The target is a JAB domain-containing protein from Cyanophyceae.

Target sequence: MNPFIGYHLATSNNFPPYSQKLQEYWLAANGLFLRSHRRELEICLQIAQTQVAGLQPLEPYFRLKVPKVPSQAIAEIINAASINPQQEILFYLGVTNNQWWCHTPLQTASSTHVLSLESALDKSYTDSFVEMHSHGTLAAYPSSADNQEEKGKFRVFAIIGTLNTIPTIYTRIGIYNHFFDINPNQIFELPPQVKCLN

Starting minibinder sequence: MKIQGFKDNNGNRFYLSTFTLKSGKQLATLLMQDKDDPDDYDLGPFDPDDVTDEEFEEFEEFMEEFLQFLKDHPELDPS

A model of the two together, with the target as the first chain:
């Protein structure tokens, strides 16, 4: 048994208070659910559908505890990425005193990858909640390298792309070993020129 | 026994199953097995605090049988 993970049967349709667990699996009448939380987000997602007699059904939820990322921040990121759209660029976004900030870490990049050269212990990273990077002129779908870099984290990941035509955005939530596509409007106030891919 | 499998985003395998103890009590279990190393796994019942030491020993015997069952049924590997 992994001591950082909770494993619960839904014998009531109400969730108990969060434990010291990083994440919880809940088996319900209508499937298997993953529940987790951090300062910015309370989340419960259905990860498998099944029918289990004798249990109660559960409802998924996505409860953002901070304001959405403002459209001005997204517009500034798009502008920064558009300066050299042949090269990827990485941004960290977080919230301090209910205000979003954006940090551009020291990084190495090419047309097909980007890596931070900063420590994962730096506050600019540890206090952030959203990692956003640009695919430049390429499509904003995650690559296998993106999957490998992003796995094992509890963060929002977003990709912008096709910056030479109509800017697009793809967004997912990573909850340690799971990724879930989410509608970008759940976390961002998008400028009108940006098209959601999911 | 009812088994349903799925994979996470890294290709690790998850198996949701049920096990009936000699008492008739059913335990729902989740196996989480590494994509690259089948010997690197976690298997446990849901609500583990409600499982007695004797039930846990019976569950451990089930675990060995379950892992052997998966080796014998490669068609149950989730896609």
């Amino acid at each position: 048994m992994n001591p950082f993970i909770g494993y619960h049967l839904a014998t009531s349709n109400n969730f108990p208070p969060y434990s010291q667990k990083l994440q919880e699996y809940w088996l319900a009448a209508n499937g298997l659910f993953l529940r987790s939380h951090r300062r910015e987000l309370e989340i419960c997602l259905q990860i498998a559908q099944t029918q289990v007699a004798g249990l109660q059904p559960l409802e998924p939820y996505f409860r953002l505890k901070v304001p959405k990322v403002p459209s001005q921040a997204i517009a500034e990121i798009i502008n920064a990425a558009s300066i050299n759209p042949q090269q990827e660029i990485l941004f960290y976004l977080g919230v301090t005193n209910n205000q979003w900030w954006c940090h551009t870490p020291l990084q190495t990049a090419s047309s097909t990858h980007v890596l931070s050269l900063e420590s994962a212990l730096d506050k600019s990273y540890t206090d952030s909640f959203v990692e956003m990077h640009s695919h430049g002129t390429l499509a904003a779908y995650p690559s296998s390298a993106d999957n490998q870099e992003e796995k094992g984290k509890f963060r929002v990941f977003a990709i912008i792309g096709t910056l030479n035509t109509i800017p697009t955005i793809y967004t997912r939530i990573g909850i340690y070993n799971h990724f879930f596509d989410i509608n970008p409007n759940q976390i961002f106030e998008l400028p009108p020129q940006v098209k959601c891919l999911n | 026994m009812k088994i349903q499998g799925f994979k996470d985003n890294n290709g690790n395998r998850f198996y949701l199953s049920t096990f009936t103890l000699k008492s008739g009590k059913q335990l729902a279990t989740l196996l989480m097995q590494d994509k690259d190393d089948p010997d690197d796994y976690d298997l446990g019942p849901f609500d583990p605090d409600d499982v007695t030491d004797e039930e846990f020993e019976e569950f451990e015997e089930f675990m060995e049988e379950f892992l052997q069952f998966l080796k014998d049924h490669p068609e149950l590997d989730p896609s």

All structures and effects described here are predictions from models, and none has been tested in an experiment.

Predicted affinity after the binder mutation p.Leu43Ile stands below that of the starting design, which remains the baseline. Either side chain, on strand 4, only grazes target Met1. Although some contacts form elsewhere, binder Phe46 loses its packing on target Tyr25 and Leu32, so the cost may be indirect.

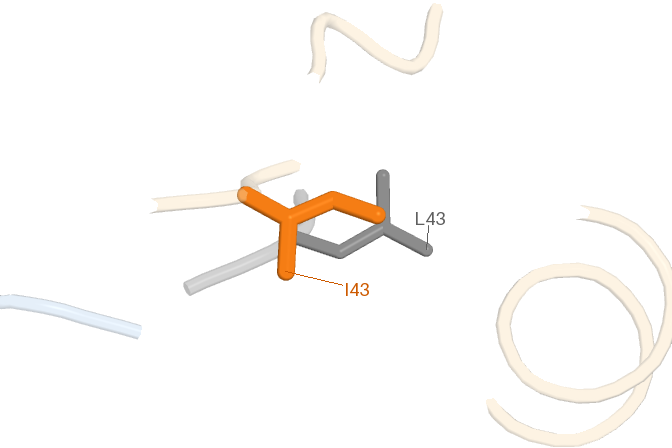
The p.Leu43Ile site, with the old side chain gray and the new one orange; target residues, blue in close-ups, are too distant to appear here. Each close-up shows one of several predicted models, with close polar atoms joined by dashes; the description keeps to bonds found in a majority of the models.

Carrying p.Pro48Ile, the binder is predicted to bind worse than the baseline. The loop proline rests against target Met1, which isoleucine hardly reaches. Binder Leu30 also loses target Tyr7 and Tyr25, suggesting that a bulky, branched residue here disturbs the wider interface.

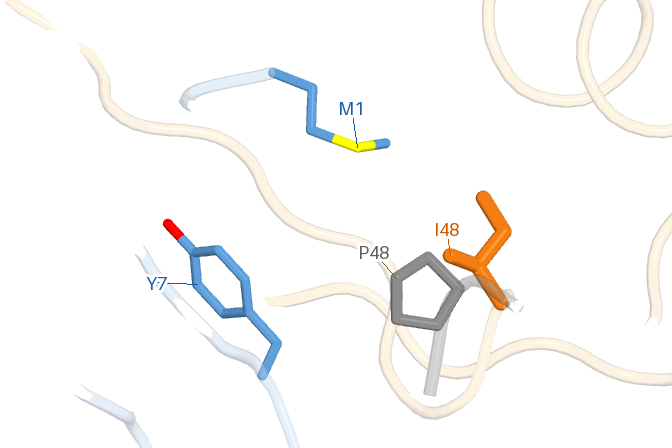
Mutation p.Pro48Ile beside target Met1 and Tyr7.

The mutation p.Phe6Tyr probably impairs binding, according to the model. On strand 1, binder Phe6 lies against target Leu32, Ile47 and Ala48. An added hydroxyl may suit this nonpolar patch poorly, but the mutant cannot be placed reliably enough to tell.

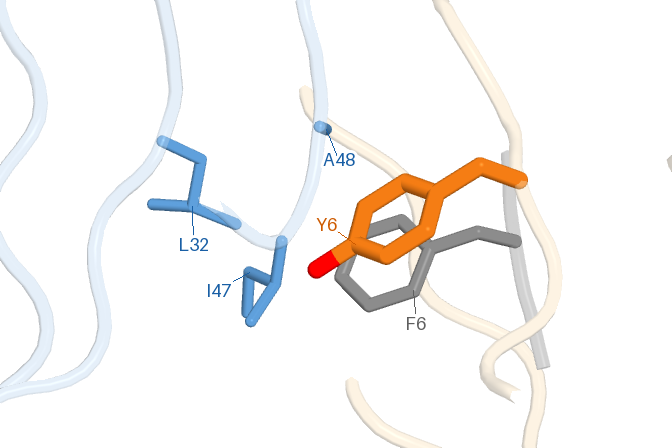
Mutation p.Phe6Tyr with target Leu32, Ile47 and Ala48.

With p.Asp8Arg + p.Ala28Leu + p.Phe46Leu in place, predicted binding falls sharply. Binder Asp8 and Ala28 make only marginal contact in the baseline, whereas the loop residue Phe46 nestles among target Tyr7, His8, Leu9, Tyr25, Leu27 and Leu32. Losing that ring is a plausible cause, though the mutations are not separated and the mutant's binding geometry is uncertain.

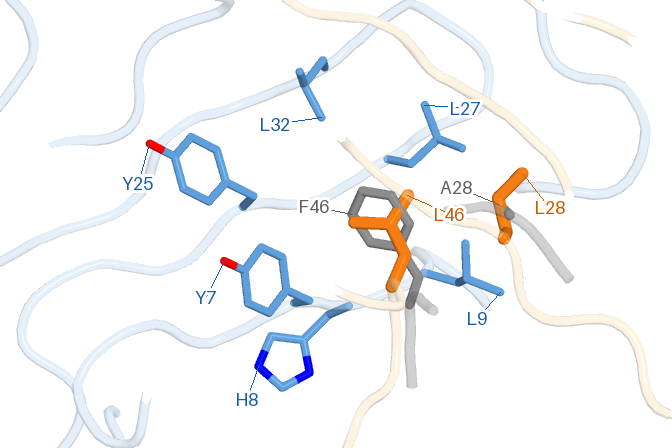
Mutations p.Phe46Leu and p.Ala28Leu with target Tyr7, His8, Leu9, Tyr25, Leu27 and Leu32.

The mutant p.Phe6Met + p.Asn9Gln + p.Leu43Ile is a better binder in the prediction and becomes the baseline. Binder Met6 keeps target Leu32 and Ala48 and trades Ile47 for Thr50. In the adjoining binder loop, Gln9 preserves a hydrogen bond to the backbone of target Phe179 while its packing moves to Phe180. Binder Ile43 remains peripheral. Since p.Leu43Ile alone is unfavorable, the gain may come from the flexible side chains at 6 and 9, but this mutant cannot apportion it.

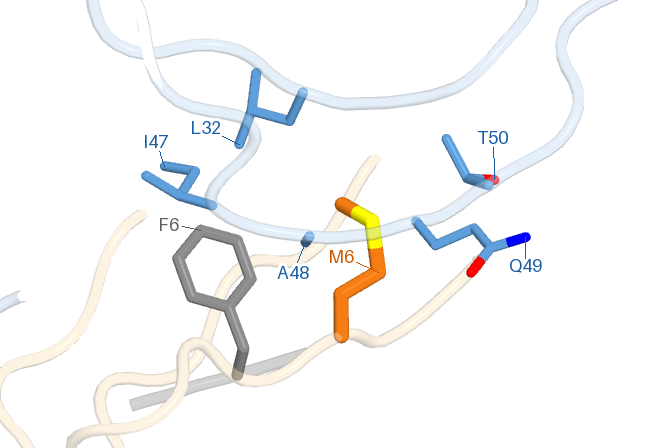
Mutation p.Phe6Met with target Leu32 and Ile47 through Thr50.

Computed affinity after p.Met32Leu is lower than the baseline's. Both residues, on strand 3, contact target Tyr7 and Tyr25, but binder Met6, Asp8 and Ala28 lose packing elsewhere. Branched leucine may fit the two rings less easily than pliable methionine, shifting the binder's sheet.

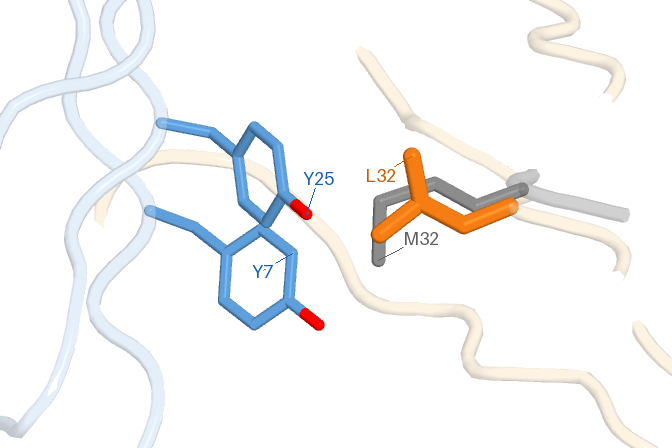
Mutation p.Met32Leu beside target Tyr7 and Tyr25.

Carrying p.Phe46Leu alone, the binder is expected to bind far worse than the baseline. Phenylalanine here spans target Tyr7, His8, Leu9 and Leu27, and with leucine no dependable complex emerges. Hydrophobicity alone thus appears insufficient at a site that seems to need a broad, flat ring.

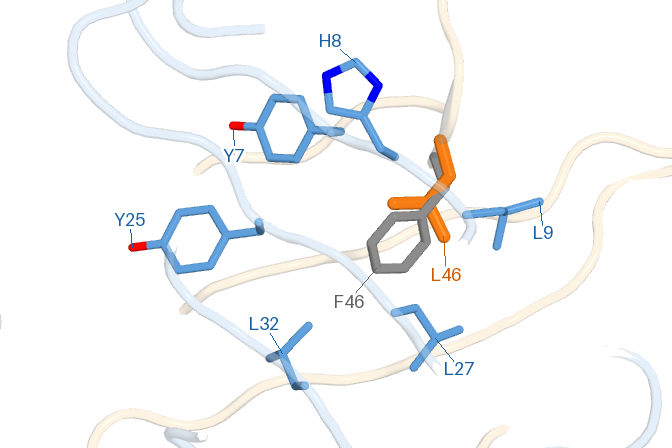
Mutation p.Phe46Leu among target Tyr7, His8, Leu9, Tyr25, Leu27 and Leu32.

The combination p.Asn10Ile + p.Leu30Gln + p.Phe46Tyr is predicted to impair binding severely. Binder Ile10 still touches target Phe179 but lacks asparagine's hydrogen bond to its backbone, and binder Gln9 loses its own bond there. Binder Gln30 and Tyr46 retain their predecessors' partners, including target Tyr7, yet bring polar groups into largely nonpolar packing. Both the missing bonds and the cost of burying those groups could contribute.

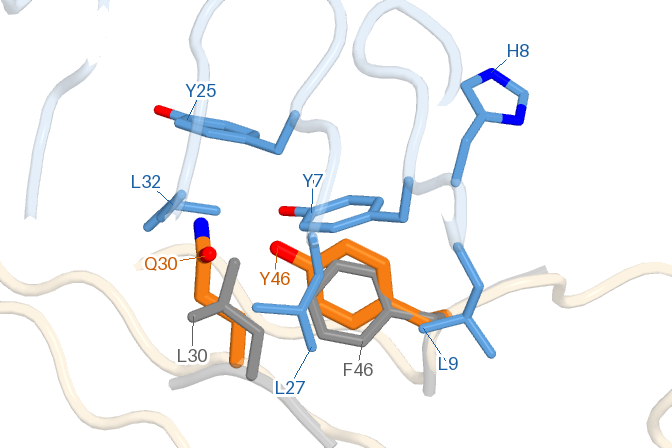
Mutations p.Phe46Tyr and p.Leu30Gln with target Tyr7, His8, Leu9, Tyr25, Leu27 and Leu32.

With p.Met6Ile in place, modelled binding falls. Isoleucine holds on to target Ala48 and Thr50 but no longer meets Leu32. Its shorter chain, branched close to the backbone, may lack the reach and adaptability of methionine.

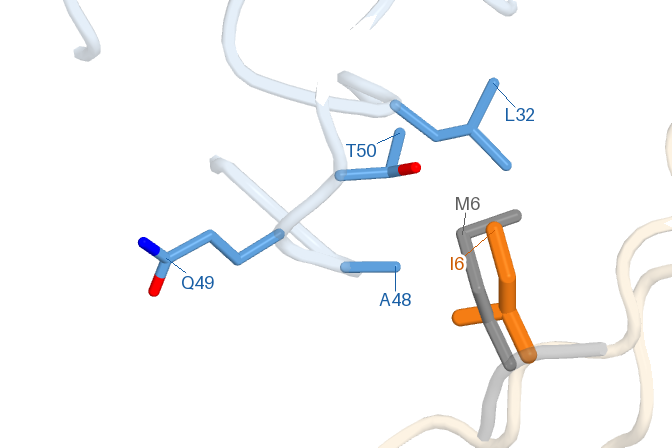
Mutation p.Met6Ile with target Leu32, Ala48, Gln49 and Thr50.

The mutation p.Pro45Ala gives a better predicted binder and joins the baseline. Neither residue, on strand 4, does more than brush the target. Elsewhere, binder Asp40 gains a salt bridge to target Lys151, binder Phe46 regains target Tyr25, and Phe56 on the binder's helix meets target Met1, while some other contacts lapse. Removing proline's backbone constraint may let the strand settle more favorably.

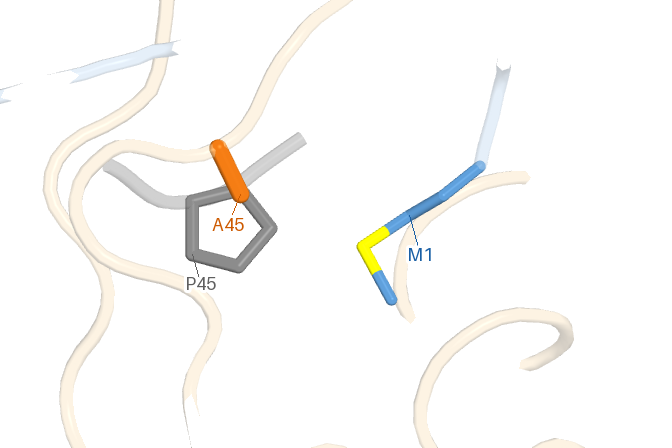
Mutation p.Pro45Ala near target Met1.

Expected affinity after p.Met6Ser + p.Asp42Leu stands far below that of the baseline. Serine gives up methionine's packing on target Ala48 and Thr50 and finds no lasting partner. On strand 4, leucine replaces a faint contact with target Asn177 by packing against Ile5 and Tyr25. The new packing may fail to offset the space left at binder position 6, although either mutation could be harmful.

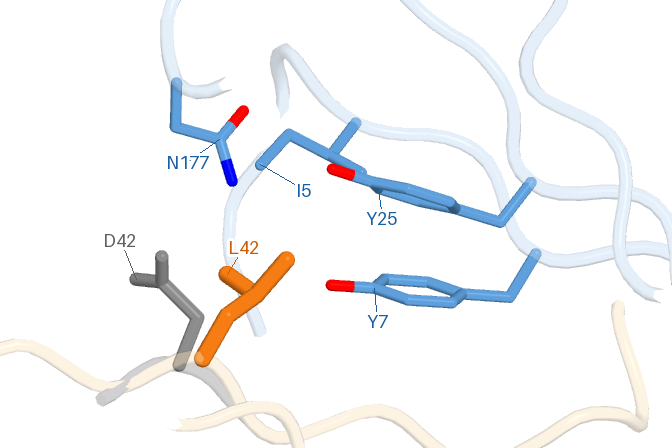
Mutation p.Asp42Leu with target Ile5, Tyr7, Tyr25 and Asn177.

Carrying p.Ile43Val + p.Gly44Asn + p.Phe46Tyr, the binder is modelled to bind much worse than the baseline. Before mutation, binder Ile43 makes a backbone hydrogen bond to target Tyr7, binder Gly44 skirts the same residue, and binder Phe46 fills the neighboring hydrophobic site. The mutant has no trustworthy placement, so its contacts offer no explanation. Both mutants containing Tyr46 fare very poorly, which casts suspicion on the hydroxyl without isolating it.

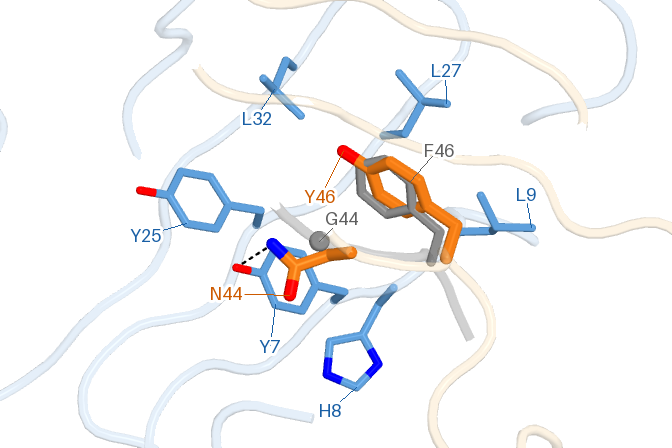
Mutations p.Phe46Tyr and p.Gly44Asn with target Tyr7, His8, Leu9, Tyr25, Leu27 and Leu32.

The mutation p.Asp42Asn is expected to impair binding. Aspartate and asparagine both lie at the fringe of target Asn177, and no other contact changes. The negative charge may matter, but the contacts do not explain the result.

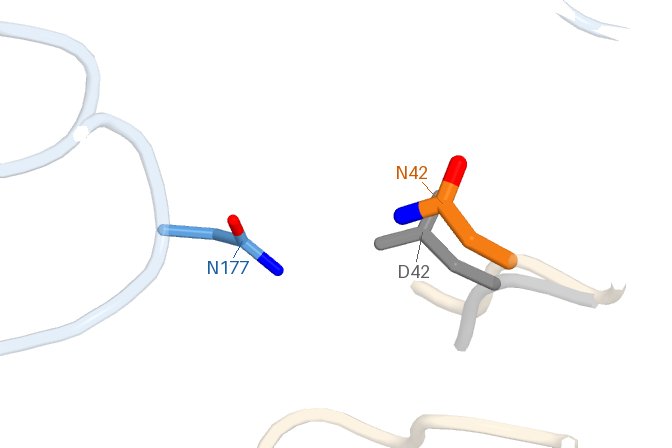
Mutation p.Asp42Asn near target Asn177.

With p.Met6Gln in place, computed binding declines. Glutamine loses the packing on target Ala48 and Thr50 and only skims Gln49, while binder Asp8 and Phe14 part from target Ile47. Hydrogen bonds gained elsewhere do not compensate. Because glutamine resembles methionine in length, nonpolar character appears to matter here as well as shape.

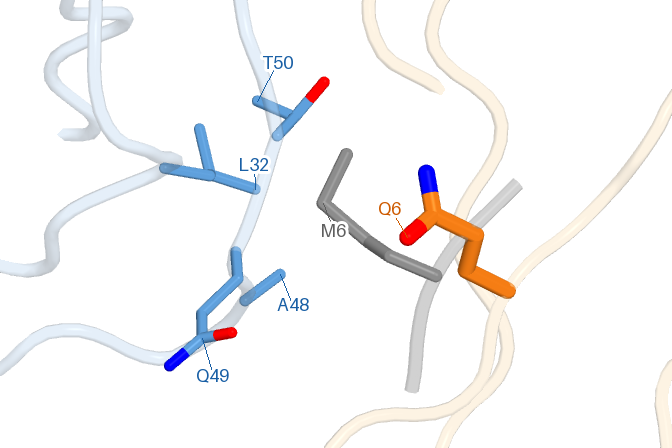
Mutation p.Met6Gln with target Leu32, Ala48, Gln49 and Thr50.

The reversion p.Gln9Asn yields a worse predicted binder. In this baseline, binder Gln9 lightly touches target Phe179, Phe180 and Asp181, whereas asparagine maintains no contact. The extra methylene seems to help the amide reach the target, consistent with a contribution to the earlier gain.

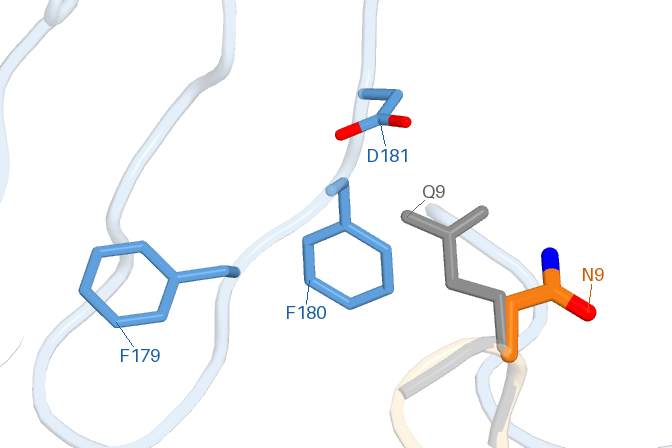
Mutation p.Gln9Asn with target Phe179, Phe180 and Asp181.

Predicted affinity after p.Phe14Val + p.Pro48Gly stands above that of the baseline, and both mutations are kept. On strand 2, valine surrenders phenylalanine's packing on target Leu32, Ile47 and His178, staying just within reach of Leu32. Glycine likewise loosens the contact with target Met1. However, binder Gln9 gains a backbone-to-backbone hydrogen bond with target Ile47, and binder Phe46 recovers target Leu32. The smaller residues may allow closer seating, though their separate effects are unknown.

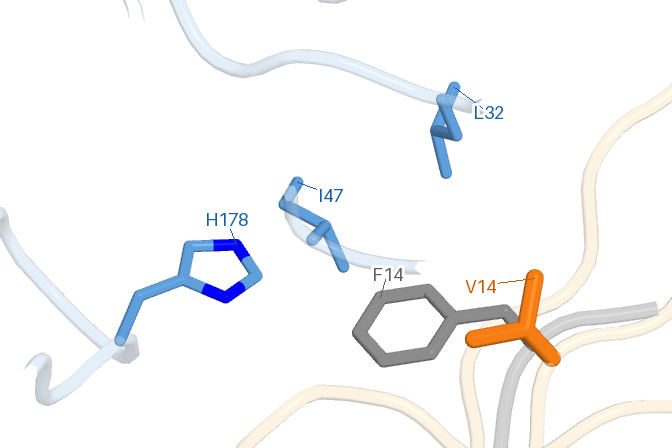
Mutation p.Phe14Val with target Leu32, Ile47 and His178.

Carrying p.Ala28Ile, the binder is predicted to bind better than the baseline, and the mutation is retained. Alanine on strand 3 has no persistent partner, while isoleucine reaches target Leu9 and Leu27. Binder Phe46 also adds target Trp26 to its contacts. The larger aliphatic side chain probably fills a gap beside the phenylalanine, extending the hydrophobic cluster.

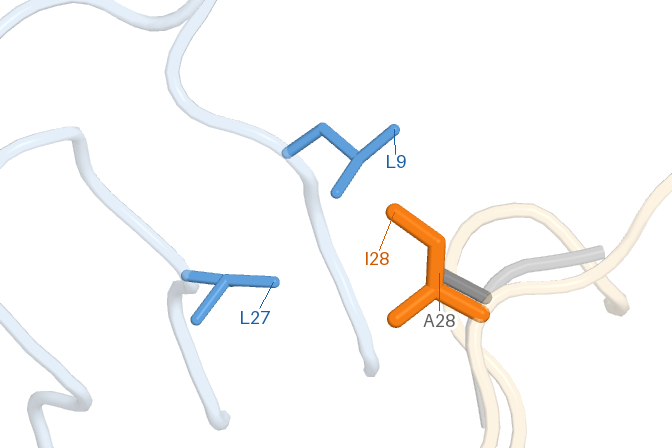
Mutation p.Ala28Ile beside target Leu9 and Leu27.

This last mutant is the best design overall, with a confidently modelled interface and far better predicted binding than the start. It carries p.Phe6Met + p.Asn9Gln + p.Phe14Val + p.Ala28Ile + p.Leu43Ile + p.Pro45Ala + p.Pro48Gly.

Final sequence: MKIQGMKDQNGNRVYLSTFTLKSGKQLITLLMQDKDDPDDYDIGAFDGDDVTDEEFEEFEEFMEEFLQFLKDHPELDPS

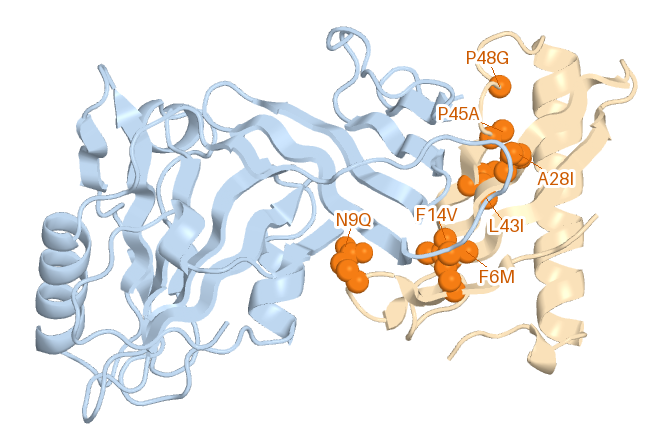
The final complex, with the target pale blue, the binder pale orange and side chains that differ from the start as orange spheres.

The predictions favor a binder that covers the target's hydrophobic strand surface around Tyr7, Leu9, Tyr25, Leu27 and Leu32. Phenylalanine at binder position 46 is the anchor, supported by the nonpolar side chains of Leu16, Ile28, Leu30 and Met32. At binder position 6, facing target Ala48 and Thr50, they favor long, flexible, nonpolar methionine. Polar contacts surround this core: binder Gln9 bonds to the backbone of target Ile47 and Phe179, while binder Gln4, Asp40, Asp42 and the Ile43 backbone engage target Thr50, Lys151, Asn177 and Tyr7, respectively. Smaller residues are preferred at binder position 45 and, tested only together, at 14 and 48.

In the binder, the predictions argue against leucine at 32 or 46, isoleucine at 6 or 48, asparagine at 9 or 42, and polar groups at 6. On the weaker evidence of combined mutations, polar groups are also best kept out of positions 30 and 46.